Substitutions in an antibody Fv against NADH dehydrogenase subunit E

A phenylalanine on a strand of the target sat at the centre of the site, surrounded by side chains from both chains of an antibody Fv. The target was NADH dehydrogenase subunit E from Clostridia, or possibly one domain of it. Every structure here was computed, and every effect on binding was judged from the predicted interface rather than measured.

The target sequence: MKVQICIGSSCHLRGSETIVKTFNRLLKEEKLEAQVELCGSFCMGACSKGVSVKIGENIYHVKPEDAEDFFREVIRKEAAR

The starting Fv: VH: QVQLQESGPGLVKPSETLSLTCTVSGFSVSESFWHWVRQAPGKGLEWLGVIFSVGLTNYNTPFTSRLTISVDTSKNQFSLKLSSVTAADTAVYYCAREDDGALSHWGQGTLVTVSS VL: EIVLTQSPDFQSVTPKEKVTITCRASQSVGNYLHWYQQKPDQSPKLLIKHVTELVSGIPSRFSGSGSGTDFTLTINSLEAEDAATYYCQQQFGSSLTFGQGTKLEIK

Co-folded model of the target and the binder:
Amino acid sequence: MKVQICIGSSCHLRGSETIVKTFNRLLKEEKLEAQVELCGSFCMGACSKGVSVKIGENIYHVKPEDAEDFFREVIRKEAAR
Amino acid sequence: QVQLQESGPGLVKPSETLSLTCTVSGFSVSESFWHWVRQAPGKGLEWLGVIFSVGLTNYNTPFTSRLTISVDTSKNQFSLKLSSVTAADTAVYYCAREDDGALSHWGQGTLVTVSS
Amino acid sequence: EIVLTQSPDFQSVTPKEKVTITCRASQSVGNYLHWYQQKPDQSPKLLIKHVTELVSGIPSRFSGSGSGTDFTLTINSLEAEDAATYYCQQQFGSSLTFGQGTKLEIK
Repeated sequence: MKVQICIGSSCHLRGSETIVKTFNRLLKEEKLEAQVELCGSFCMGACSKGVSVKIGENIYHVKPEDAEDFFREVIRKEAAR
Repeated sequence: QVQLQESGPGLVKPSETLSLTCTVSGFSVSESFWHWVRQAPGKGLEWLGVIFSVGLTNYNTPFTSRLTISVDTSKNQFSLKLSSVTAADTAVYYCAREDDGALSHWGQGTLVTVSS
Repeated sequence: EIVLTQSPDFQSVTPKEKVTITCRASQSVGNYLHWYQQKPDQSPKLLIKHVTELVSGIPSRFSGSGSGTDFTLTINSLEAEDAATYYCQQQFGSSLTFGQGTKLEIK
């Protein structure tokens, strides 16, 4: 499955880096690297709510401090389907 | 002063892989977003893809199966590989640096011809 | 995919006149629209970023306007060195695209 992470816009760049590092770490720990591909994306709008993360047709807004919980509740569950 | 310079073979045979390198000076390749753009003779600009500072990529849809963009931080370079080329891939290839959504710095361009 | 359509494709213009070039997006791109100038045998050169922000070193006769889907590049008093091809570019969501270009020639 593809997980697209917004890397555009200077206001979100530092938050995106933390999220990417957290997702890569958890993918290795959970051994999900074959099931999940991380991709970059340009701005998707609504940046004030957090970093935009797109999975399929769904767009989520993830704050850096919530990245670990988001991975476990959304990405891991979607990868198990 | 930021400078970009494309390098690589100017002639590639059909079905082979087009391989180019962009050498960056005056700026760290790890601290920006780096693009490849091409222009067929007499035609407009076509975006190929980007590699972000965090190491993720985004490729233009027609190229997703054939394109690889990568970074070599030790040489301060980023590169392009486009597999299974045809005459339609003949173009001037540009590398470019992104600054807040716009392509602020461009290489001089290098012509790659796909021919037998 | 977001398509950018420029108008006109080509224009022959007189020095000192005002020139407008339009760019229409197939869907809203917000303010993620930029303009480039390309002279023959040269690399593109960024003129305007984010619709209206003139890049340092670009003459003040260049300006940009518009929003959403409709954008305009204006050259307020054309100079001979402004003969070039002009491109708009967007980067919103998952793609980056260019308009087809507008070629300006001097009469």

Numbering runs sequentially along each chain, with antibody residues marked heavy or light. At the start, target Phe42 lay among heavy His35, Trp47, Val50 and Phe52 and light Gln91 and Leu96. The backbone of heavy Thr57 hydrogen-bonded to that of target Gly40, and the backbone of light Gly93 to those of target Phe42 and Cys43. Each round made one substitution in the parent, meaning the best design so far.

Round 1 changed heavy phenylalanine 52 to methionine in CDR-H2, where the ring had lain across target Ile7, Gly40, Ser41 and Phe42. In a word, the prediction was worse, and the parent stayed. The variant could not be placed reliably, so its contacts were unknown. A flexible methionine may have been a poor replacement for a broad, rigid ring.

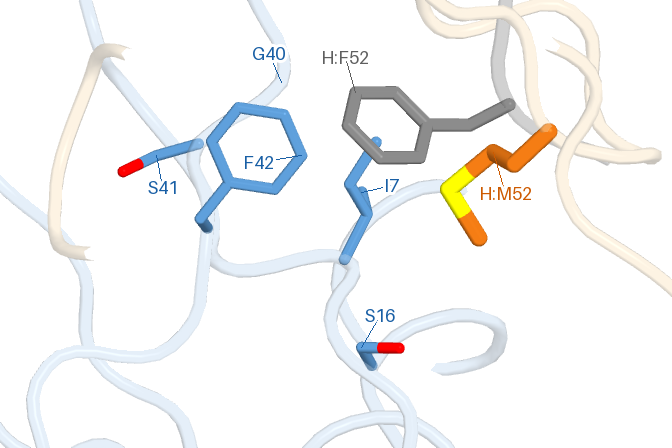
Heavy phenylalanine 52 (gray) to methionine (orange), with target Ile7, Ser16, Gly40, Ser41 and Phe42 in blue. Dashes in these pictures mark polar contacts in a single prediction; only those that persist from model to model count as bonds in the text.

Round 2 changed light phenylalanine 92 to isoleucine in CDR-L3, removing a ring that had rested on target Met44. This left the predicted hold on the target looser than the parent's, and it was dropped. Again no trustworthy arrangement emerged. Aromatic rings pair well with methionine, and a shorter, branched side chain perhaps could not supply that contact.

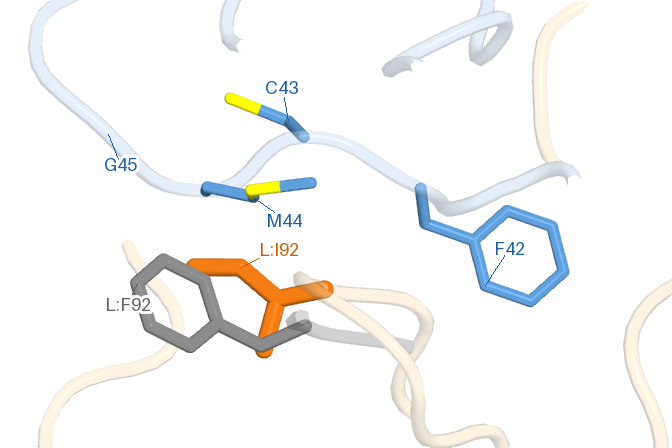
Light phenylalanine 92 to isoleucine, with target Phe42, Cys43, Met44 and Gly45.

Round 3 changed heavy glycine 101 to aspartate, at a CDR-H3 position with no lasting target contact. The variant was predicted to bind far more strongly than the parent and took its place. Heavy Asp101 lay against target Ser10 and hydrogen-bonded with target Ser9 and Ser10, including their backbones, while light Gly93 lost a hydrogen bond to target Ser41. Serine hydroxyls and backbone amides are natural partners for a carboxylate, so the gain probably came from this new polar anchor.

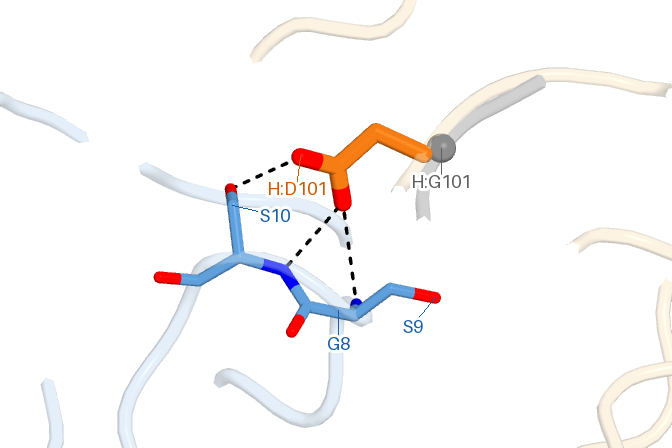
Heavy glycine 101 to aspartate, with target Gly8, Ser9 and Ser10.

Round 4 changed light glutamine 91 to tryptophan, where CDR-L3 had flanked target Phe42. In the modelling, this appeared to compromise binding severely, and the parent was kept. There was no dependable structure to inspect, but the bulky indole plausibly took up room that the target's ring needed.

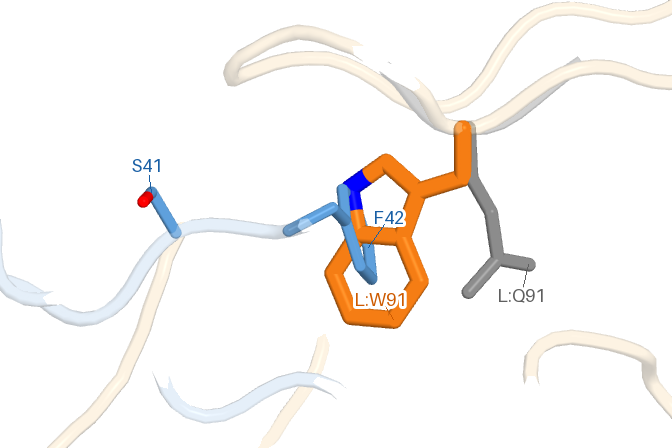
Light glutamine 91 to tryptophan, laid onto the parent's pose, with target Ser41 and Phe42.

Round 5 changed heavy valine 50 to leucine, at a CDR-H2 position that also touched target Phe42. With leucine, the design ranked below the parent as a predicted binder and was set aside. Heavy Leu50 still met target Phe42, but heavy Phe52 left target Gly40, Ser41 and Phe42 for His12 and Glu17, and heavy Phe33 also reached target His12. The longer side chain seemed to have pushed its aromatic neighbour off the central strand.

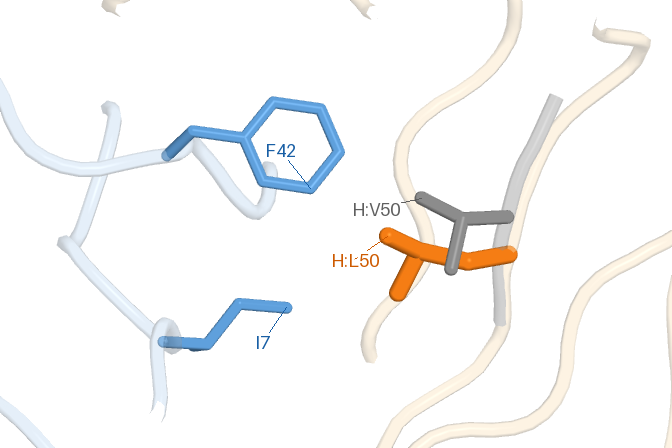
Heavy valine 50 to leucine, with target Ile7 and Phe42.

Round 6 changed light serine 95 to proline in CDR-L3, where the serine had only grazed target Phe42. Against the target, the variant was predicted to perform far worse than the parent, which stayed. Its placement was too uncertain for contacts to explain this. Proline restricts the backbone and lacks an amide hydrogen, so it may have distorted the loop carrying light Gly93 and Leu96.

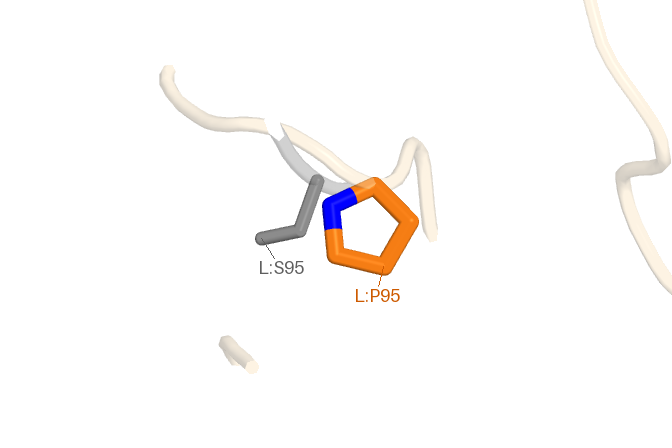
Light serine 95 to proline, with no target residue near enough to be drawn.

Round 7 changed light glycine 93 to isoleucine, at the CDR-L3 position whose backbone paired with target Phe42 and Cys43. The computed verdict, in a word, was worse, and glycine was retained. The backbone bonds survived, and the new side chain reached target Met44 and Lys54, so the contacts alone did not explain the decline. Possibly the loop needed a backbone shape that glycine adopted more easily.

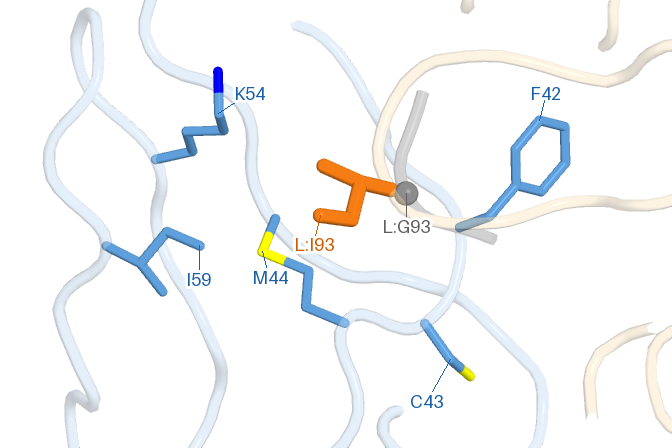
Light glycine 93 to isoleucine, with target Phe42, Cys43, Met44 and Lys54.

Round 8 changed heavy leucine 56 to phenylalanine in CDR-H2. The leucine had nestled against target Val20, Leu38, Cys39 and Gly40. The substitution left the modelled grip much looser than the parent's and was discarded. The ring kept those contacts and added target Ile7, and the backbone of heavy Asp100 gained a hydrogen bond to target Ser9. However, heavy Thr57 lost its backbone bond to target Gly40, suggesting that the extra bulk had wedged the two backbones apart.

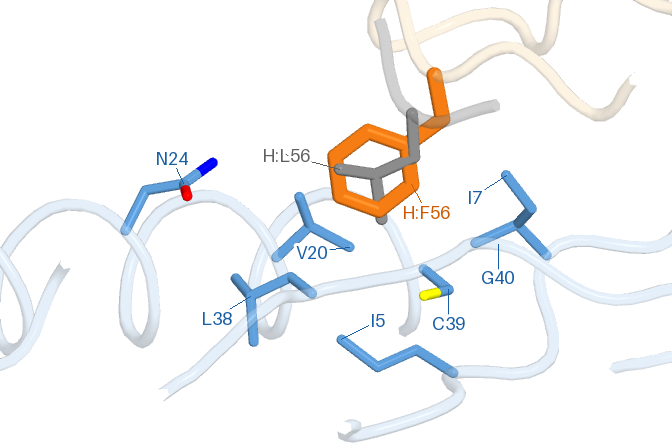
Heavy leucine 56 to phenylalanine, with target Ile7, Val20, Leu38, Cys39 and Gly40.

Round 9 changed heavy asparagine 58 to glutamine, where CDR-H2 had skimmed target Gly40, Ser41 and Phe42. Assessed for binding, the variant was predicted to be weaker than the parent and went no further. The glutamine made only faint contact with target Gln4 and Gly40, while light Gly93 regained its hydrogen bond to target Ser41. These small shifts offered no clear reason for the result.

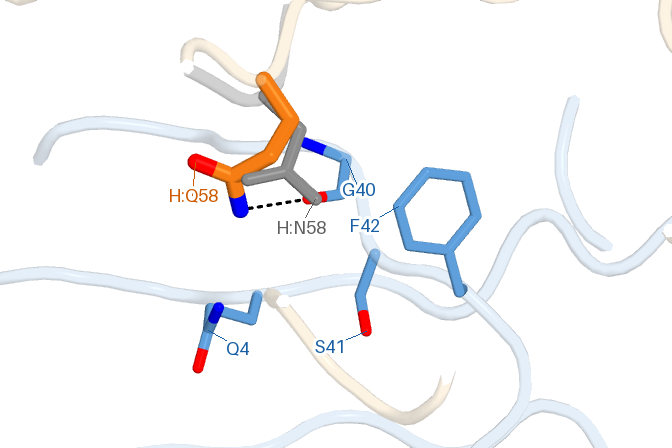
Heavy asparagine 58 to glutamine, with target Gln4, Gly40, Ser41 and Phe42.

Round 10 changed heavy phenylalanine 33 to histidine in CDR-H1. In the parent, this ring had leaned on target Ile7, Ser9 and Leu13. By the calculation, the substitution appeared to boost binding, and it was carried forward with heavy Asp101. The histidine merely brushed target Ile7, while heavy Leu56 picked up target Ile5. The contacts did not readily explain the gain, though a smaller, more polar ring may have been easier to accommodate beside the target's serines.

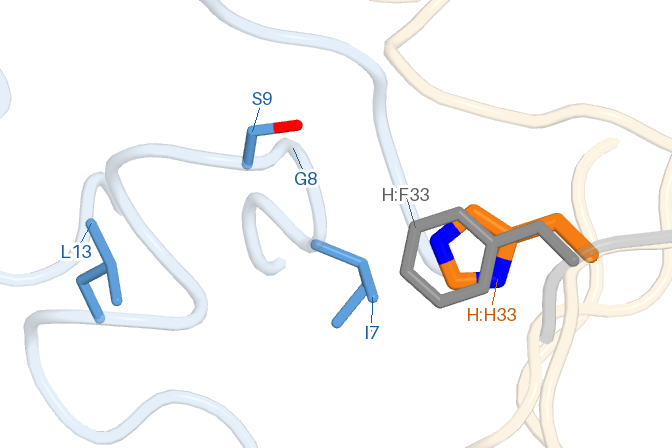
Heavy phenylalanine 33 to histidine, with target Ile7, Gly8, Ser9 and Leu13.

Round 11 changed light glycine 93 to phenylalanine, returning to the backbone partner of target Phe42 and Cys43. The variant was expected to rank below the parent as a binder and was not kept. The backbone bonds held, and the ring lay against target Ser41, Met44 and Lys54. Both a branched and an aromatic side chain had now added contacts here yet fared worse, consistent with a loop that preferred glycine's flexibility or small size.

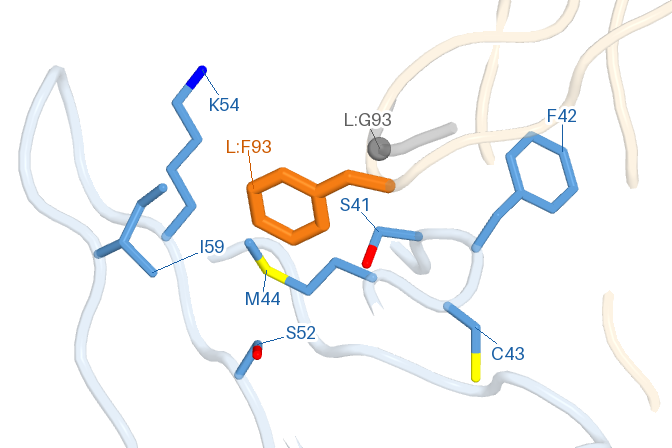
Light glycine 93 to phenylalanine, with target Ser41, Phe42, Cys43, Met44 and Lys54.

Round 12 changed heavy valine 54 to serine, where CDR-H2 had pressed against target Ile7 and Glu17. This variant performed worse than the parent in the prediction, so valine stayed. The serine kept only a glancing contact with target Ile7. Heavy Leu56 reached that same residue and heavy Glu98 hydrogen-bonded to target Ser9, but these apparently did not make up for the lost nonpolar packing.

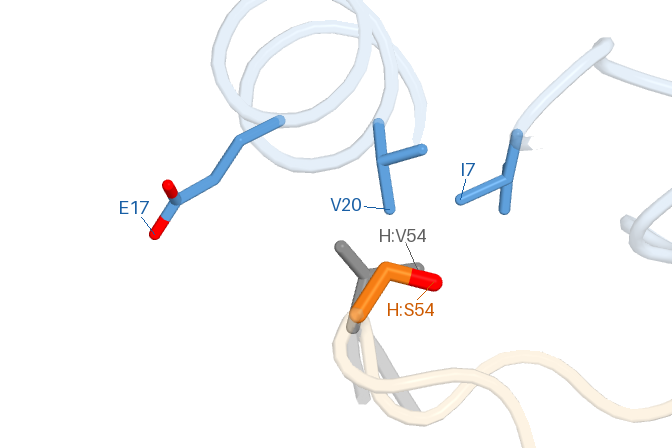
Heavy valine 54 to serine, with target Ile7, Glu17 and Val20.

Round 13 changed light serine 94 to glutamate in CDR-L3, where the serine had been in marginal contact with target Gln4, Ser41 and Phe42. The word for the predicted effect was neutral, and the parent was unchanged. The glutamate lay against target Gln4 and Lys54 and formed a salt bridge with the lysine. Such pairs often repay little more than the cost of shedding water and ordering two flexible side chains, which may have happened here.

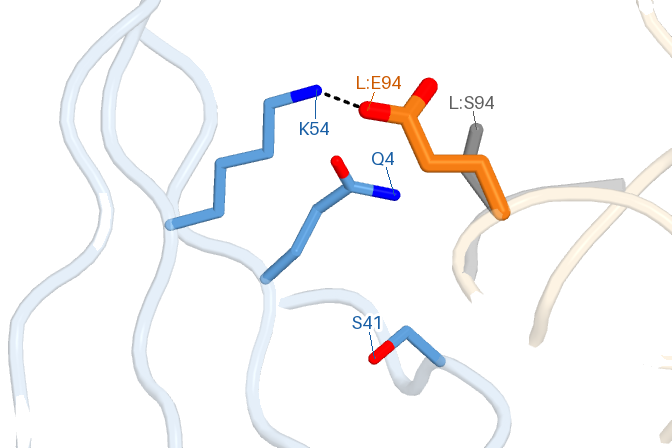
Light serine 94 to glutamate, with target Gln4, Ser41 and Lys54.

Round 14 changed light glycine 30 to glutamate, at a CDR-L1 position that had made no consistent contact with the target. This left the predicted hold tighter, and the variant became the parent. The glutamate itself scarcely reached target Gly45, but light Phe92 now settled against that residue. The benefit may therefore have been indirect, through the positioning of the neighbouring light loops.

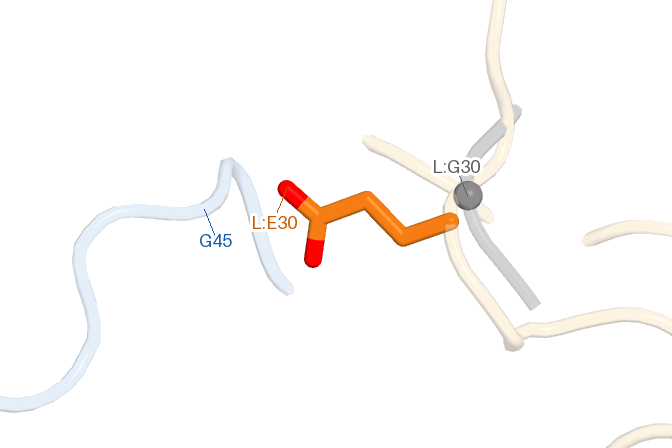
Light glycine 30 to glutamate, with target Gly45.

Round 15 changed light leucine 96 to glutamate, where CDR-L3 had lined the pocket around target Phe42. The variant was computed to bind far less strongly than the parent and was dropped. The glutamate still touched target Phe42, so the likely cost was chemical: a carboxylate was drawn away from water and set against a nonpolar ring.

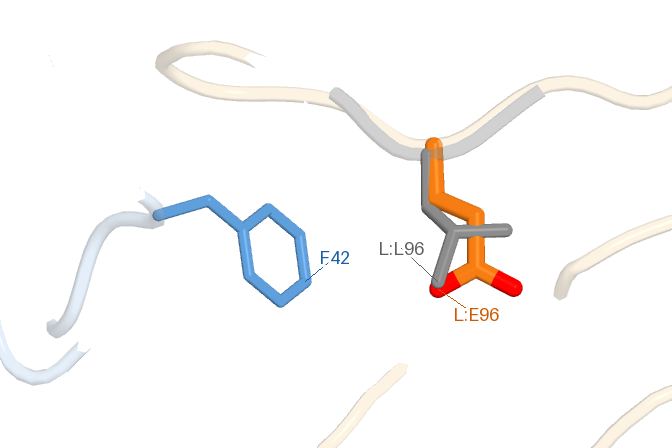
Light leucine 96 to glutamate, with target Phe42.

The best design overall was the parent from round 14, carrying heavy glycine 101 to aspartate, heavy phenylalanine 33 to histidine and light glycine 30 to glutamate. It was predicted to bind far better than the start, and its interface was modelled with confidence.

Its sequence: VH: QVQLQESGPGLVKPSETLSLTCTVSGFSVSESHWHWVRQAPGKGLEWLGVIFSVGLTNYNTPFTSRLTISVDTSKNQFSLKLSSVTAADTAVYYCAREDDDALSHWGQGTLVTVSS VL: EIVLTQSPDFQSVTPKEKVTITCRASQSVENYLHWYQQKPDQSPKLLIKHVTELVSGIPSRFSGSGSGTDFTLTINSLEAEDAATYYCQQQFGSSLTFGQGTKLEIK

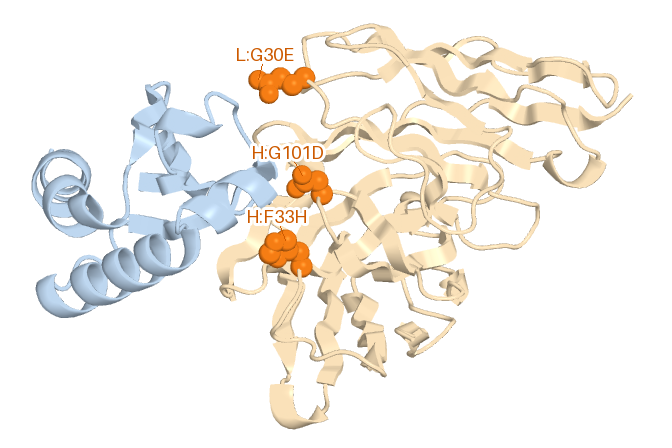
The whole final complex, with the target pale blue, the Fv pale orange and the side chains that differ from the start as orange spheres.

Taken together, the predictions favored a close-fitting, uncharged pocket for target Phe42, built from heavy His35, Trp47, Val50 and Phe52 and light Gln91 and Leu96. They favored intact backbone pairing on either side, from heavy Thr57 to target Gly40 and from light Gly93 to target Phe42 and Cys43. Aromatic rings were preferred at heavy 52 and light 92, and modest aliphatic side chains at heavy 50, 54 and 56. Toward the edges, they favored histidine at heavy 33, glutamate at light 30 and especially aspartate at heavy 101, which still hydrogen-bonded to target Ser9 in the final model.

The predictions argued against extra bulk at heavy 50, 56 and 58 and light 91, large side chains at light 93, serine at heavy 54, proline at light 95 and a negative charge at light 96. Added contacts, even a salt bridge, did not ensure better predicted binding. The gains came from substitutions around the rim that left the central pocket and its backbone pairing in place.